# Refining a nanobody against a nitrate reductase delta subunit

The target is the nitrate reductase delta subunit from Eggerthellaceae.

Target sequence: MSVMTNVAYILSLIAPLFSYLKEEDYVSMQQNLAWLDVRAAAGAPLQEALSLPTWPARSSFQNELLVPGMPLAAMPVESLYKAWSTQQGNAFGATRGLYLGDPARHLSQVYRELAIEVPAEFASMPDHLTLELELLALLLDAGNGEAARQLAADHLDWLDEYDAALADRADIVAHNEALPSVRRRNLLDGIAFLRALAALAQRTVGEALAFANAAEGEAVAV

Starting nanobody, numbered sequentially along the chain: EVQLVESGGGVVQPGRSLRLSCAASGFTVSNFDMHWVRQAPGKGLEWIGNIYAVGSTSYNPSLKSLVTISRDDSTNTLYLQMNSLRAEDTAIYYCARFLPIMYLKSKGGLNSWGKGTLVTVSS

Backbone model:
């Protein structure tokens, strides 16, 4: 049964949509009917929110939501949602909202150990959700369920907090009467898309963990 | 280990048809987008078409009337049917598993290629 391979496939399709995309890559995704597989896996009600926006709409909301430092940015980078370091005696360790914390350092080590090359545009955010989901997909496809389970438990346990950050941006946008109506609609629709994508990611990660746990609990000496 | 093994190539006369096979192991073909590409002597790679996990197909417009991609999930095998073969169809034919966007680069990642099968169209 290919449950782990199907999960890997879905993860690999949703992962890039959390990142800032070039037009040609996004248009290629729109023309690729594989997104029908993602929407089918999502099912109702997520399926409704997961129609791919037009490129102008995508371009508009990603420039505001997925660019570091923008006022409405909700960056899907793990370190931003965790204490910077858990080491005792570090006065800045409890600080949240900082890049390159313990999650980033650990993932950089994992990439080195696995001889995985990280693109330059992610050098300051090796713990970006796109990369974490791709790594999970790679581990599942390789049949390394134990490493996949550990990765998901250690590094993919913050998606509820990412969703809360997106909800906070939606509230800010909805209550800002000064926003032009087209910009407001694009932001609200973009936030809804990202929230649906995050919900699918969280469920898909949960399916990977449940499969790995069931296989471990049913290890039968034959 | 992911493996893709193409077969069914050989010497064929112009105007004839040929069916190529791609036997997959280490993964289930219906879970991925599967592709056929070819490379003629002295030329670059030419995309032929793909079959999506959902079962629909897409083709290079210049080849669309000449080729059909299908799969048999019970044997985990991808097929390329080629009709009305001409000399310019002489090439090495590859099947491939790949994803359209992948940022991490690793040896043995999700993108995999077979070793190819040679088709020679000759009178």
């Amino acid at each position: 049964m290919s449950v782990m391979t199907n999960v890997a496939y879905i993860l690999s399709l949703i992962a890039p949509l959390f990142s800032y995309l070039k037009e040609e890559d996004y248009v290629s995704m729109q023309q690729n009917l594989a997104w029908l597989d993602v929407r089918a896996a999502a099912g109702a009600p997520l399926q409704e929110a997961l129609s791919l926006p037009t490129w102008p709409a995508r371009s508009s909301f990603q420039n505001e939501l997925l660019v570091p430092g923008m006022p409405l940015a909700a960056m899907p980078v793990e370190s931003l949602y965790k204490a910077w370091s858990t080491q005792q005696g570090n006065a800045f360790g409890a600080t949240r909202g900082l890049y390159l914390g313990d999650p980033a350092r650990h993932l950089s080590q994992v990439y080195r150990e696995l001889a995985i090359e990280v693109p330059a545009e992610f050098a300051s955010m090796p713990d970006h959700l796109t990369l974490e989901l791709e790594l999970l997909a790679l581990l599942l496809d390789a049949g390394n369920g134990e490493a996949a389970r550990q990765l998901a438990a250690d590094h993919l346990d913050w998606l509820d907090e990412y969703d809360a950050a997106l909800a906070d941006r939606a509230d800010i946008v909805a209550h800002n009467e000064a926003l032009p109506s087209v910009r407001r609609r694009n932001l609200l629709d973009g936030i809804a898309f990202l929230r649906a994508l995050a919900a699918l990611a969280q469920r898909t990660v949960g399916e990977a963990l449940a499969f790995a746990n069931a296989a471990e609990g049913e290890a039968v000496a034959v | 280990e992911v493996q893709l093994v193409e077969s069914g190539g050989g010497v064929v006369q112009p105007g004839r048809s040929l069916r190529l096979s791609c036997a997959a192991s280490g993964f289930t073909v219906s879970n991925f987008d599967m592709h056929w590409v070819r490379q003629a002597p002295g030329k670059g790679l030419e995309w032929i078409g793909n079959i999506y996990a959902v079962g629909s197909t897409s083709y290079n417009p210049s080849l669309k009337s000449l080729v059909t991609i299908s799969r048999d999930d019970s044997t985990n095998t991808l097929y390329l049917q080629m009709n009305s073969l001409r000399a310019e169809d002489t090439a090495i034919y590859y099947c491939a598993r790949f994803l359209p966007i992948m940022y991490l680069k690793s040896k043995g990642g999700l993108n995999s290629w077979g070793k190819g099968t040679l088709v020679t169209v000759s009178s």

All structures and outcomes here are computed predictions, plausible but unverified by measurement.

## S106P

What does proline in place of the binder's CDR3 Ser106 do? The variant outperforms the start in silico and becomes the baseline. The starting design cannot be placed reliably on the target, whereas Pro106 rests against target Leu138. Proline restricts the backbone, so it may steady the loop as well as add nonpolar contact.

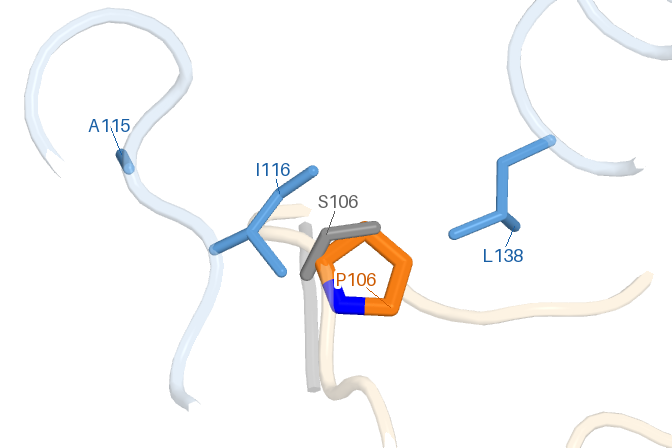
S106P near target Ala115, Ile116 and Leu138, with the old side chain gray, the new one orange and target residues blue. These views use one predicted model apiece and draw its polar contacts as dashes; some don't hold up in repeat predictions, and the text doesn't count them.

## R97H

Can histidine stand in for CDR3 Arg97? Predicted binding is weaker, so arginine stays. Arg97 forms a salt bridge with target Asp141, which the shorter, mostly neutral histidine hardly reaches. Binder Tyr52 also loses its packing against target Leu33, and binder Ala53 its contacts with target Asp37.

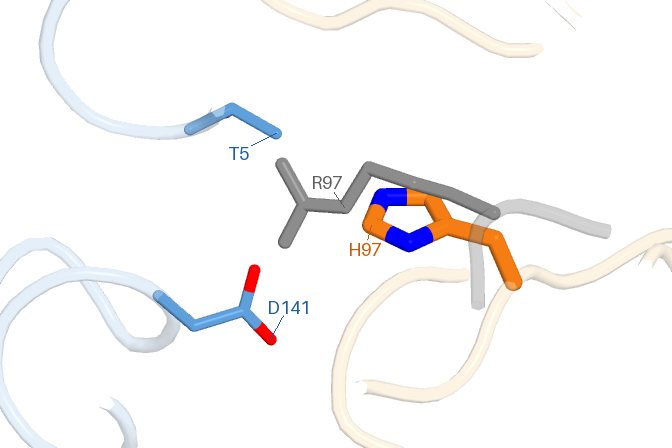
R97H with target Thr5 and Asp141.

## R97W

How does tryptophan fare at the same position? It underperforms the baseline in silico. Trp97 leans on target Thr5 and binder Tyr52 gains a hydrogen bond to target Asn32, but the salt bridge disappears, along with binder Lys107's backbone bond to target Ala115. Both replacements suggest that target Asp141 favors a positive partner.

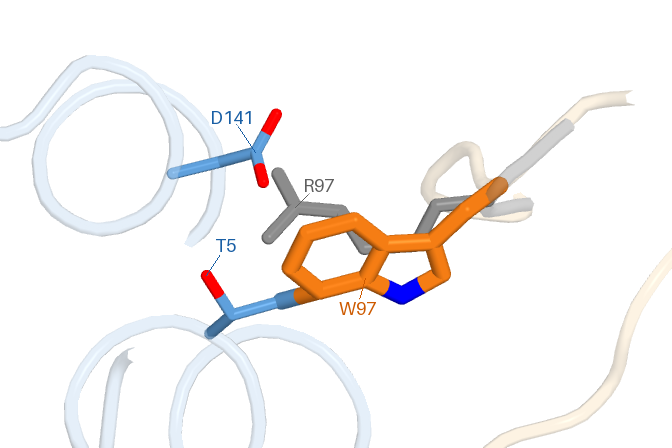
R97W with target Thr5 and Asp141.

## M102K and L110T

What follows when CDR3 takes lysine at 102 and threonine at 110? Predicted binding is much stronger, and both join the baseline. Like methionine, Lys102 lies against target Pro16 and Asp25 and bonds through its backbone to target Glu134, but it adds a salt bridge to Asp25. Position 110 only grazes target Leu138 and Asp141 before and after. The charge pair is a plausible explanation, though neither replacement is tested alone.

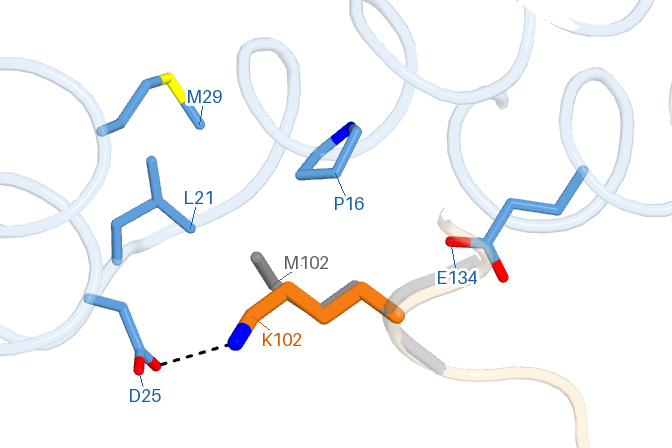
M102K among target Pro16, Leu21, Asp25 and Glu134.

## V54R and P100A

What about arginine at CDR2 position 54 with alanine at CDR3 position 100? The modelled interface deteriorates sharply. Arg54 gains a salt bridge to target Asp37 but gives up valine's contact with target Leu36. Ala100 bonds through its backbone to target Ser12, yet loses proline's fit against target Tyr9, Ser12 and Leu13. Binder Ala53 also releases Asp37. The added charge apparently cannot repay these losses.

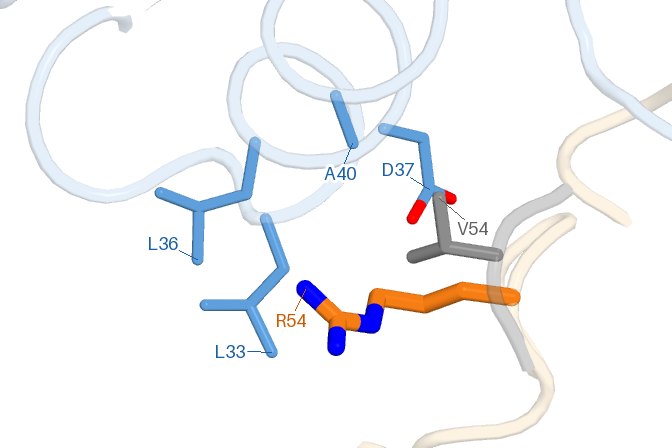
V54R beside target Leu33, Leu36, Asp37 and Ala40.

## S56V and F98V

How do valines at CDR2 position 56 and CDR3 position 98 affect the design? They are expected to enhance affinity and are carried forward. Old and new residues alike only brush the target, 56 at Leu33 and Leu36 and 98 at Tyr9, so the contacts do not explain the gain.

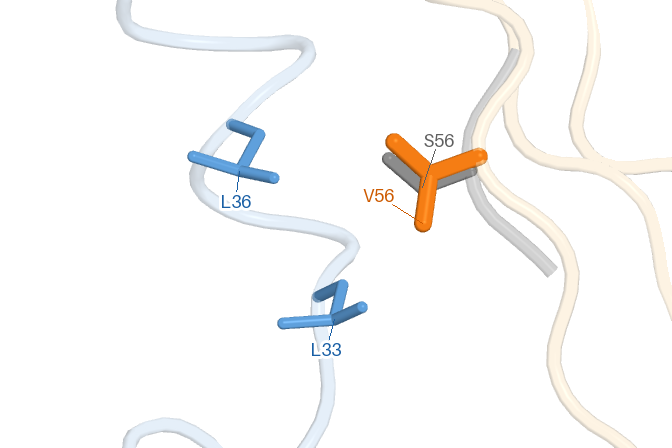
S56V beside target Leu33 and Leu36.

## R97Y, Y103F and L104Y

What comes of these aromatic replacements in CDR3? The variant is expected to be a far weaker binder, and it has no reliable placement. In the baseline, Arg97 pairs with target Asp141, Tyr103 hydrogen-bonds to target Ser19, and Leu104 nestles among target Tyr111, Ile116, Leu131, Leu135 and Leu138. Lost charge, a missing hydroxyl or crowding could each contribute.

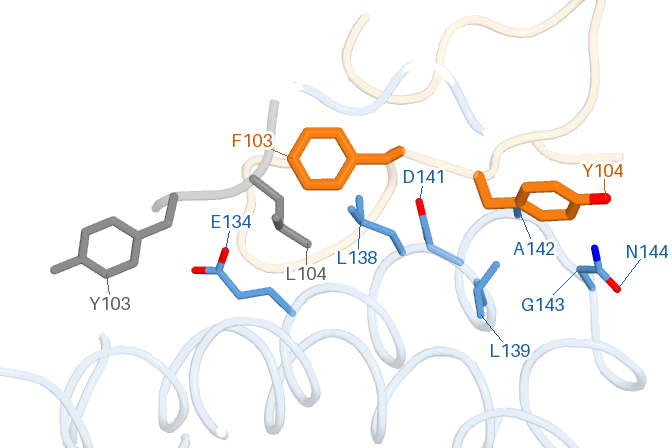
Y103F and L104Y, laid onto the earlier design's pose, near target Glu134, Leu138, Leu139 and Asp141.

## F32Y, D33E and A53P

What if CDR1 takes Tyr32 and Glu33 while CDR2 takes Pro53? The modelled interface improves, making this the baseline. Phe32 lies against target Thr5 and Tyr9, whereas Tyr32, with its added hydroxyl, hydrogen-bonds to target Asp141. Glu33, longer than aspartate, adds a hydrogen bond to Tyr9. Pro53 forfeits alanine's backbone bond to target Asp37 but packs against both Asp37 and Tyr9. The credit cannot be divided among them.

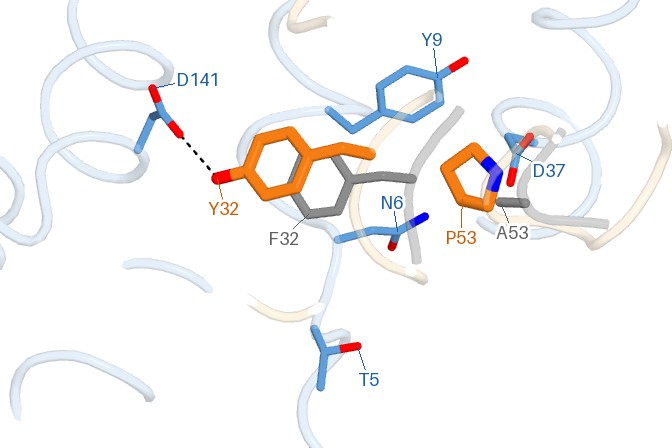
F32Y and A53P with target Thr5, Tyr9, Asp37 and Asp141.

## Y52W, L99N and K107S

How does CDR2 Trp52 combine with CDR3 Asn99 and Ser107? Predicted binding is much weaker. Trp52 trades tyrosine's hydrogen bond to the backbone of target Leu33 for one to target Asn32. Asn99 hydrogen-bonds to target Ser12 and Asp141, replacing leucine's packing against those residues and target Ala8. Ser107 keeps the backbone bond to target Ala115. The new polar contacts may not cover the cost of shedding water and losing leucine's fit.

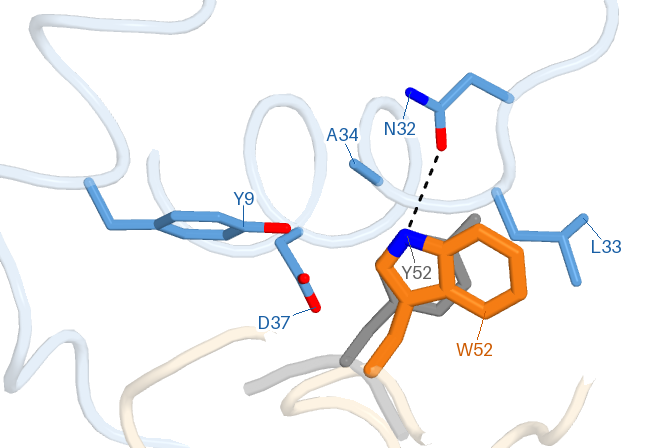
Y52W among target Tyr9, Asn32, Leu33, Ala34 and Asp37.

## N31H and E33L

How does CDR1 respond to histidine at 31 and leucine at 33? The pair is expected to reduce affinity greatly. His31 contacts target Met4 and Asn6 but lacks asparagine's hydrogen bonds to target Thr5. Binder Leu33 still touches target Tyr9, but its side chain cannot hydrogen-bond. This part of the target seems to favor well-placed polar partners.

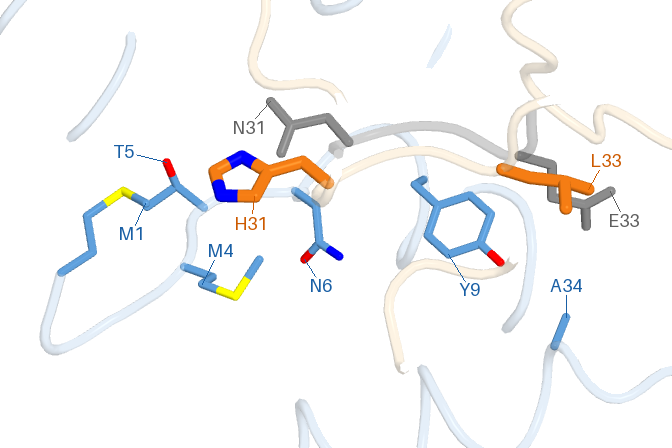
N31H and E33L near target Met4, Thr5, Asn6 and Tyr9.

## Y52N

What happens when CDR2 Tyr52 alone becomes asparagine? The variant underperforms heavily in silico. Tyrosine covers target Leu33 and Ala34 and bonds to the former's backbone, while asparagine scarcely reaches either. Nearby, binder Pro53 loses its packing and binder Val54 its backbone bond, both with target Asp37, suggesting that the ring helps seat the whole loop.

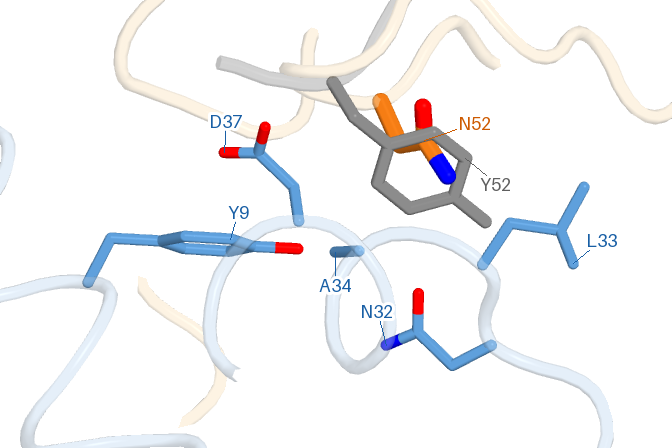
Y52N among target Tyr9, Asn32, Leu33, Ala34 and Asp37.

## N31F, E33D and P100G

Where do Phe31 and Asp33 in CDR1, with Gly100 in CDR3, leave the design? It is expected to be a much weaker binder. Phe31 retains contact with target Asn6 but loses the hydrogen bonds to target Thr5, and the shorter Asp33 loses the bond to target Tyr9. Lacking proline's ring, Gly100 merely skims target Ser12 and may loosen the loop. Any of these could matter.

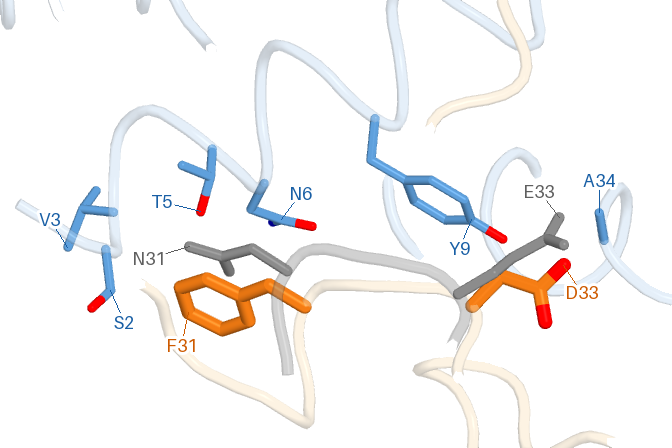
N31F and E33D near target Thr5, Asn6, Tyr9 and Ala34.

## S58M, Y103K and K105A

What results from CDR2 Met58 together with CDR3 Lys103 and Ala105? The modelled interface deteriorates severely, leaving no trustworthy pose. In the baseline, Ser58 hardly meets target Leu33, Tyr103 fits against target Pro16, Pro119, Phe122, Thr130 and Glu134, and Lys105 lies along target Glu117, bonded backbone to backbone. Putting a charge in the ring's largely nonpolar site is a reasonable suspect, but its effect is not isolated.

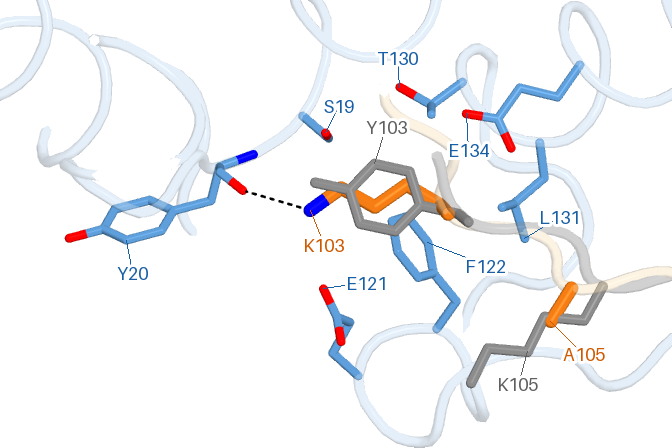
Y103K and K105A with target Ser19, Phe122, Thr130 and Glu134.

## L104Y

What does tyrosine at CDR3 position 104 do by itself? Predicted binding is far weaker, with no dependable placement. Leu104 occupies a hydrophobic pocket that includes target Ile116, Val118, Leu131, Leu135 and Leu138, and a larger ring with a polar tip probably cannot fit. This replacement could be enough to explain the earlier variant that contains it.

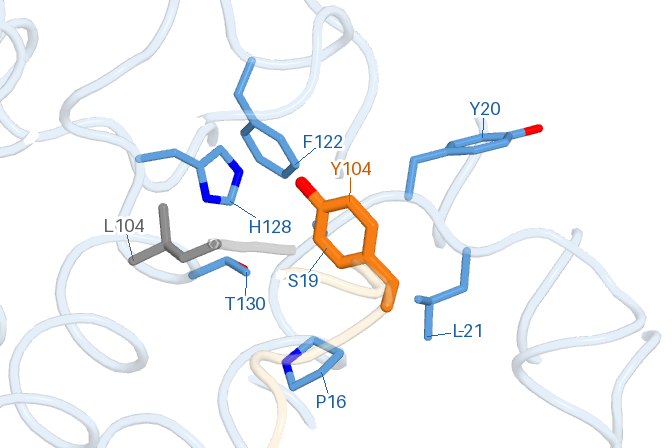
L104Y, laid onto the earlier design's pose, near target Pro16, Ser19, Tyr20, Phe122 and Thr130.

## V54Y and P100T

How do CDR2 Tyr54 and CDR3 Thr100 compare with valine and proline? They are expected to reduce affinity. Tyr54 keeps the contacts with target Asp37, reaches target Leu36 and bonds to the backbone of target Leu33. Thr100, however, loses target Tyr9 and Leu13 and only grazes Ser12. Every variant lacking Pro100 underperforms in silico, which hints at its value, although each carries other replacements.

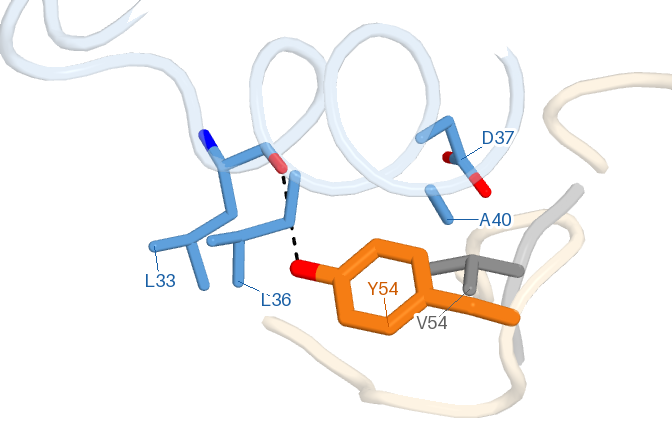
V54Y beside target Leu33, Leu36, Asp37 and Ala40.

## Y52I and L104I

What is the effect of isoleucine at both CDR2 position 52 and CDR3 position 104? The variant underperforms the baseline in silico. Ile52 touches target Leu33 and Asp37 but lacks tyrosine's hydrogen bond. Ile104 stays in the pocket yet loses target Tyr111, Val118 and Leu138. Branching closer to the backbone may suit the pocket less well, though either replacement could be responsible.

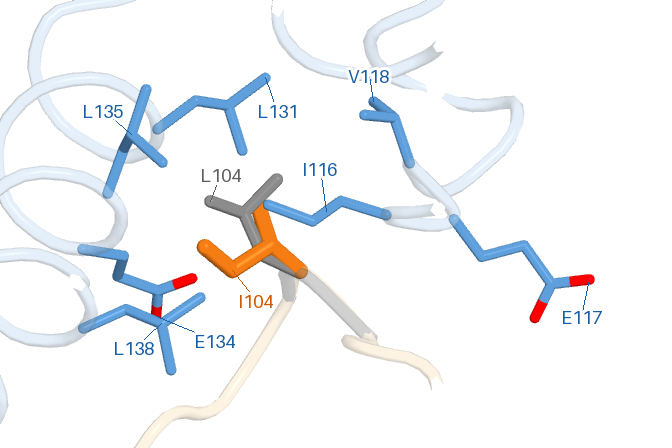
L104I among target Ile116, Val118, Leu131, Leu135 and Leu138.

## The resulting design

The best design carries F32Y, D33E, A53P, S56V, F98V, M102K, S106P and L110T. Its interface is confidently modelled, and it far outperforms the start in silico.

Final sequence: EVQLVESGGGVVQPGRSLRLSCAASGFTVSNYEMHWVRQAPGKGLEWIGNIYPVGVTSYNPSLKSLVTISRDDSTNTLYLQMNSLRAEDTAIYYCARVLPIKYLKPKGGTNSWGKGTLVTVSS

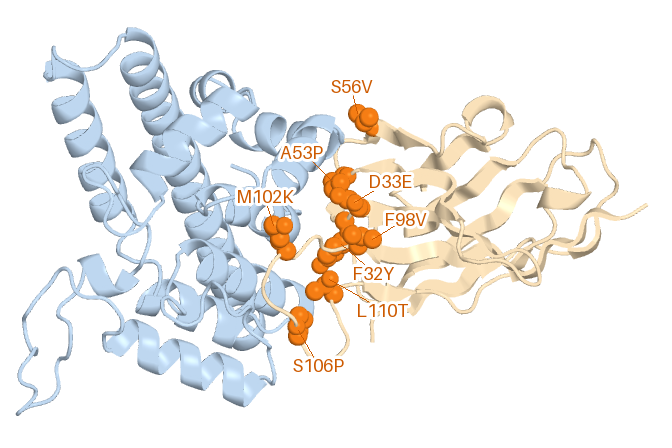
The final complex, with the target pale blue, the binder pale orange and side chains that differ from the start as orange spheres.

## What this target wants

The predictions favor a CDR3 with closely fitted side chains: leucine at 104 in the hydrophobic pocket, tyrosine at 103 against target Pro16 and Phe122, and probably Leu99 and Pro100 along the target helix around Ser12. The backbone of binder residues 102 to 104 bonds to target Glu134, while the long, positive Arg97 and Lys102 pair with target Asp141 and Asp25.

In the other loops, they favor tyrosine at 52 against target Leu33 and Ala34, with compact nonpolar residues at 53, 54 and 56. Binder Asn31, Tyr32 and Glu33 supply hydrogen bonds to target Thr5, Asp141 and Tyr9, though the evidence for them comes from combined replacements.

The clearest things to avoid are a bulky ring at 104, a small polar residue at 52 and loss of the charge at 97. A new hydrogen bond or salt bridge is no assurance of stronger predicted binding when existing packing is lost along with it.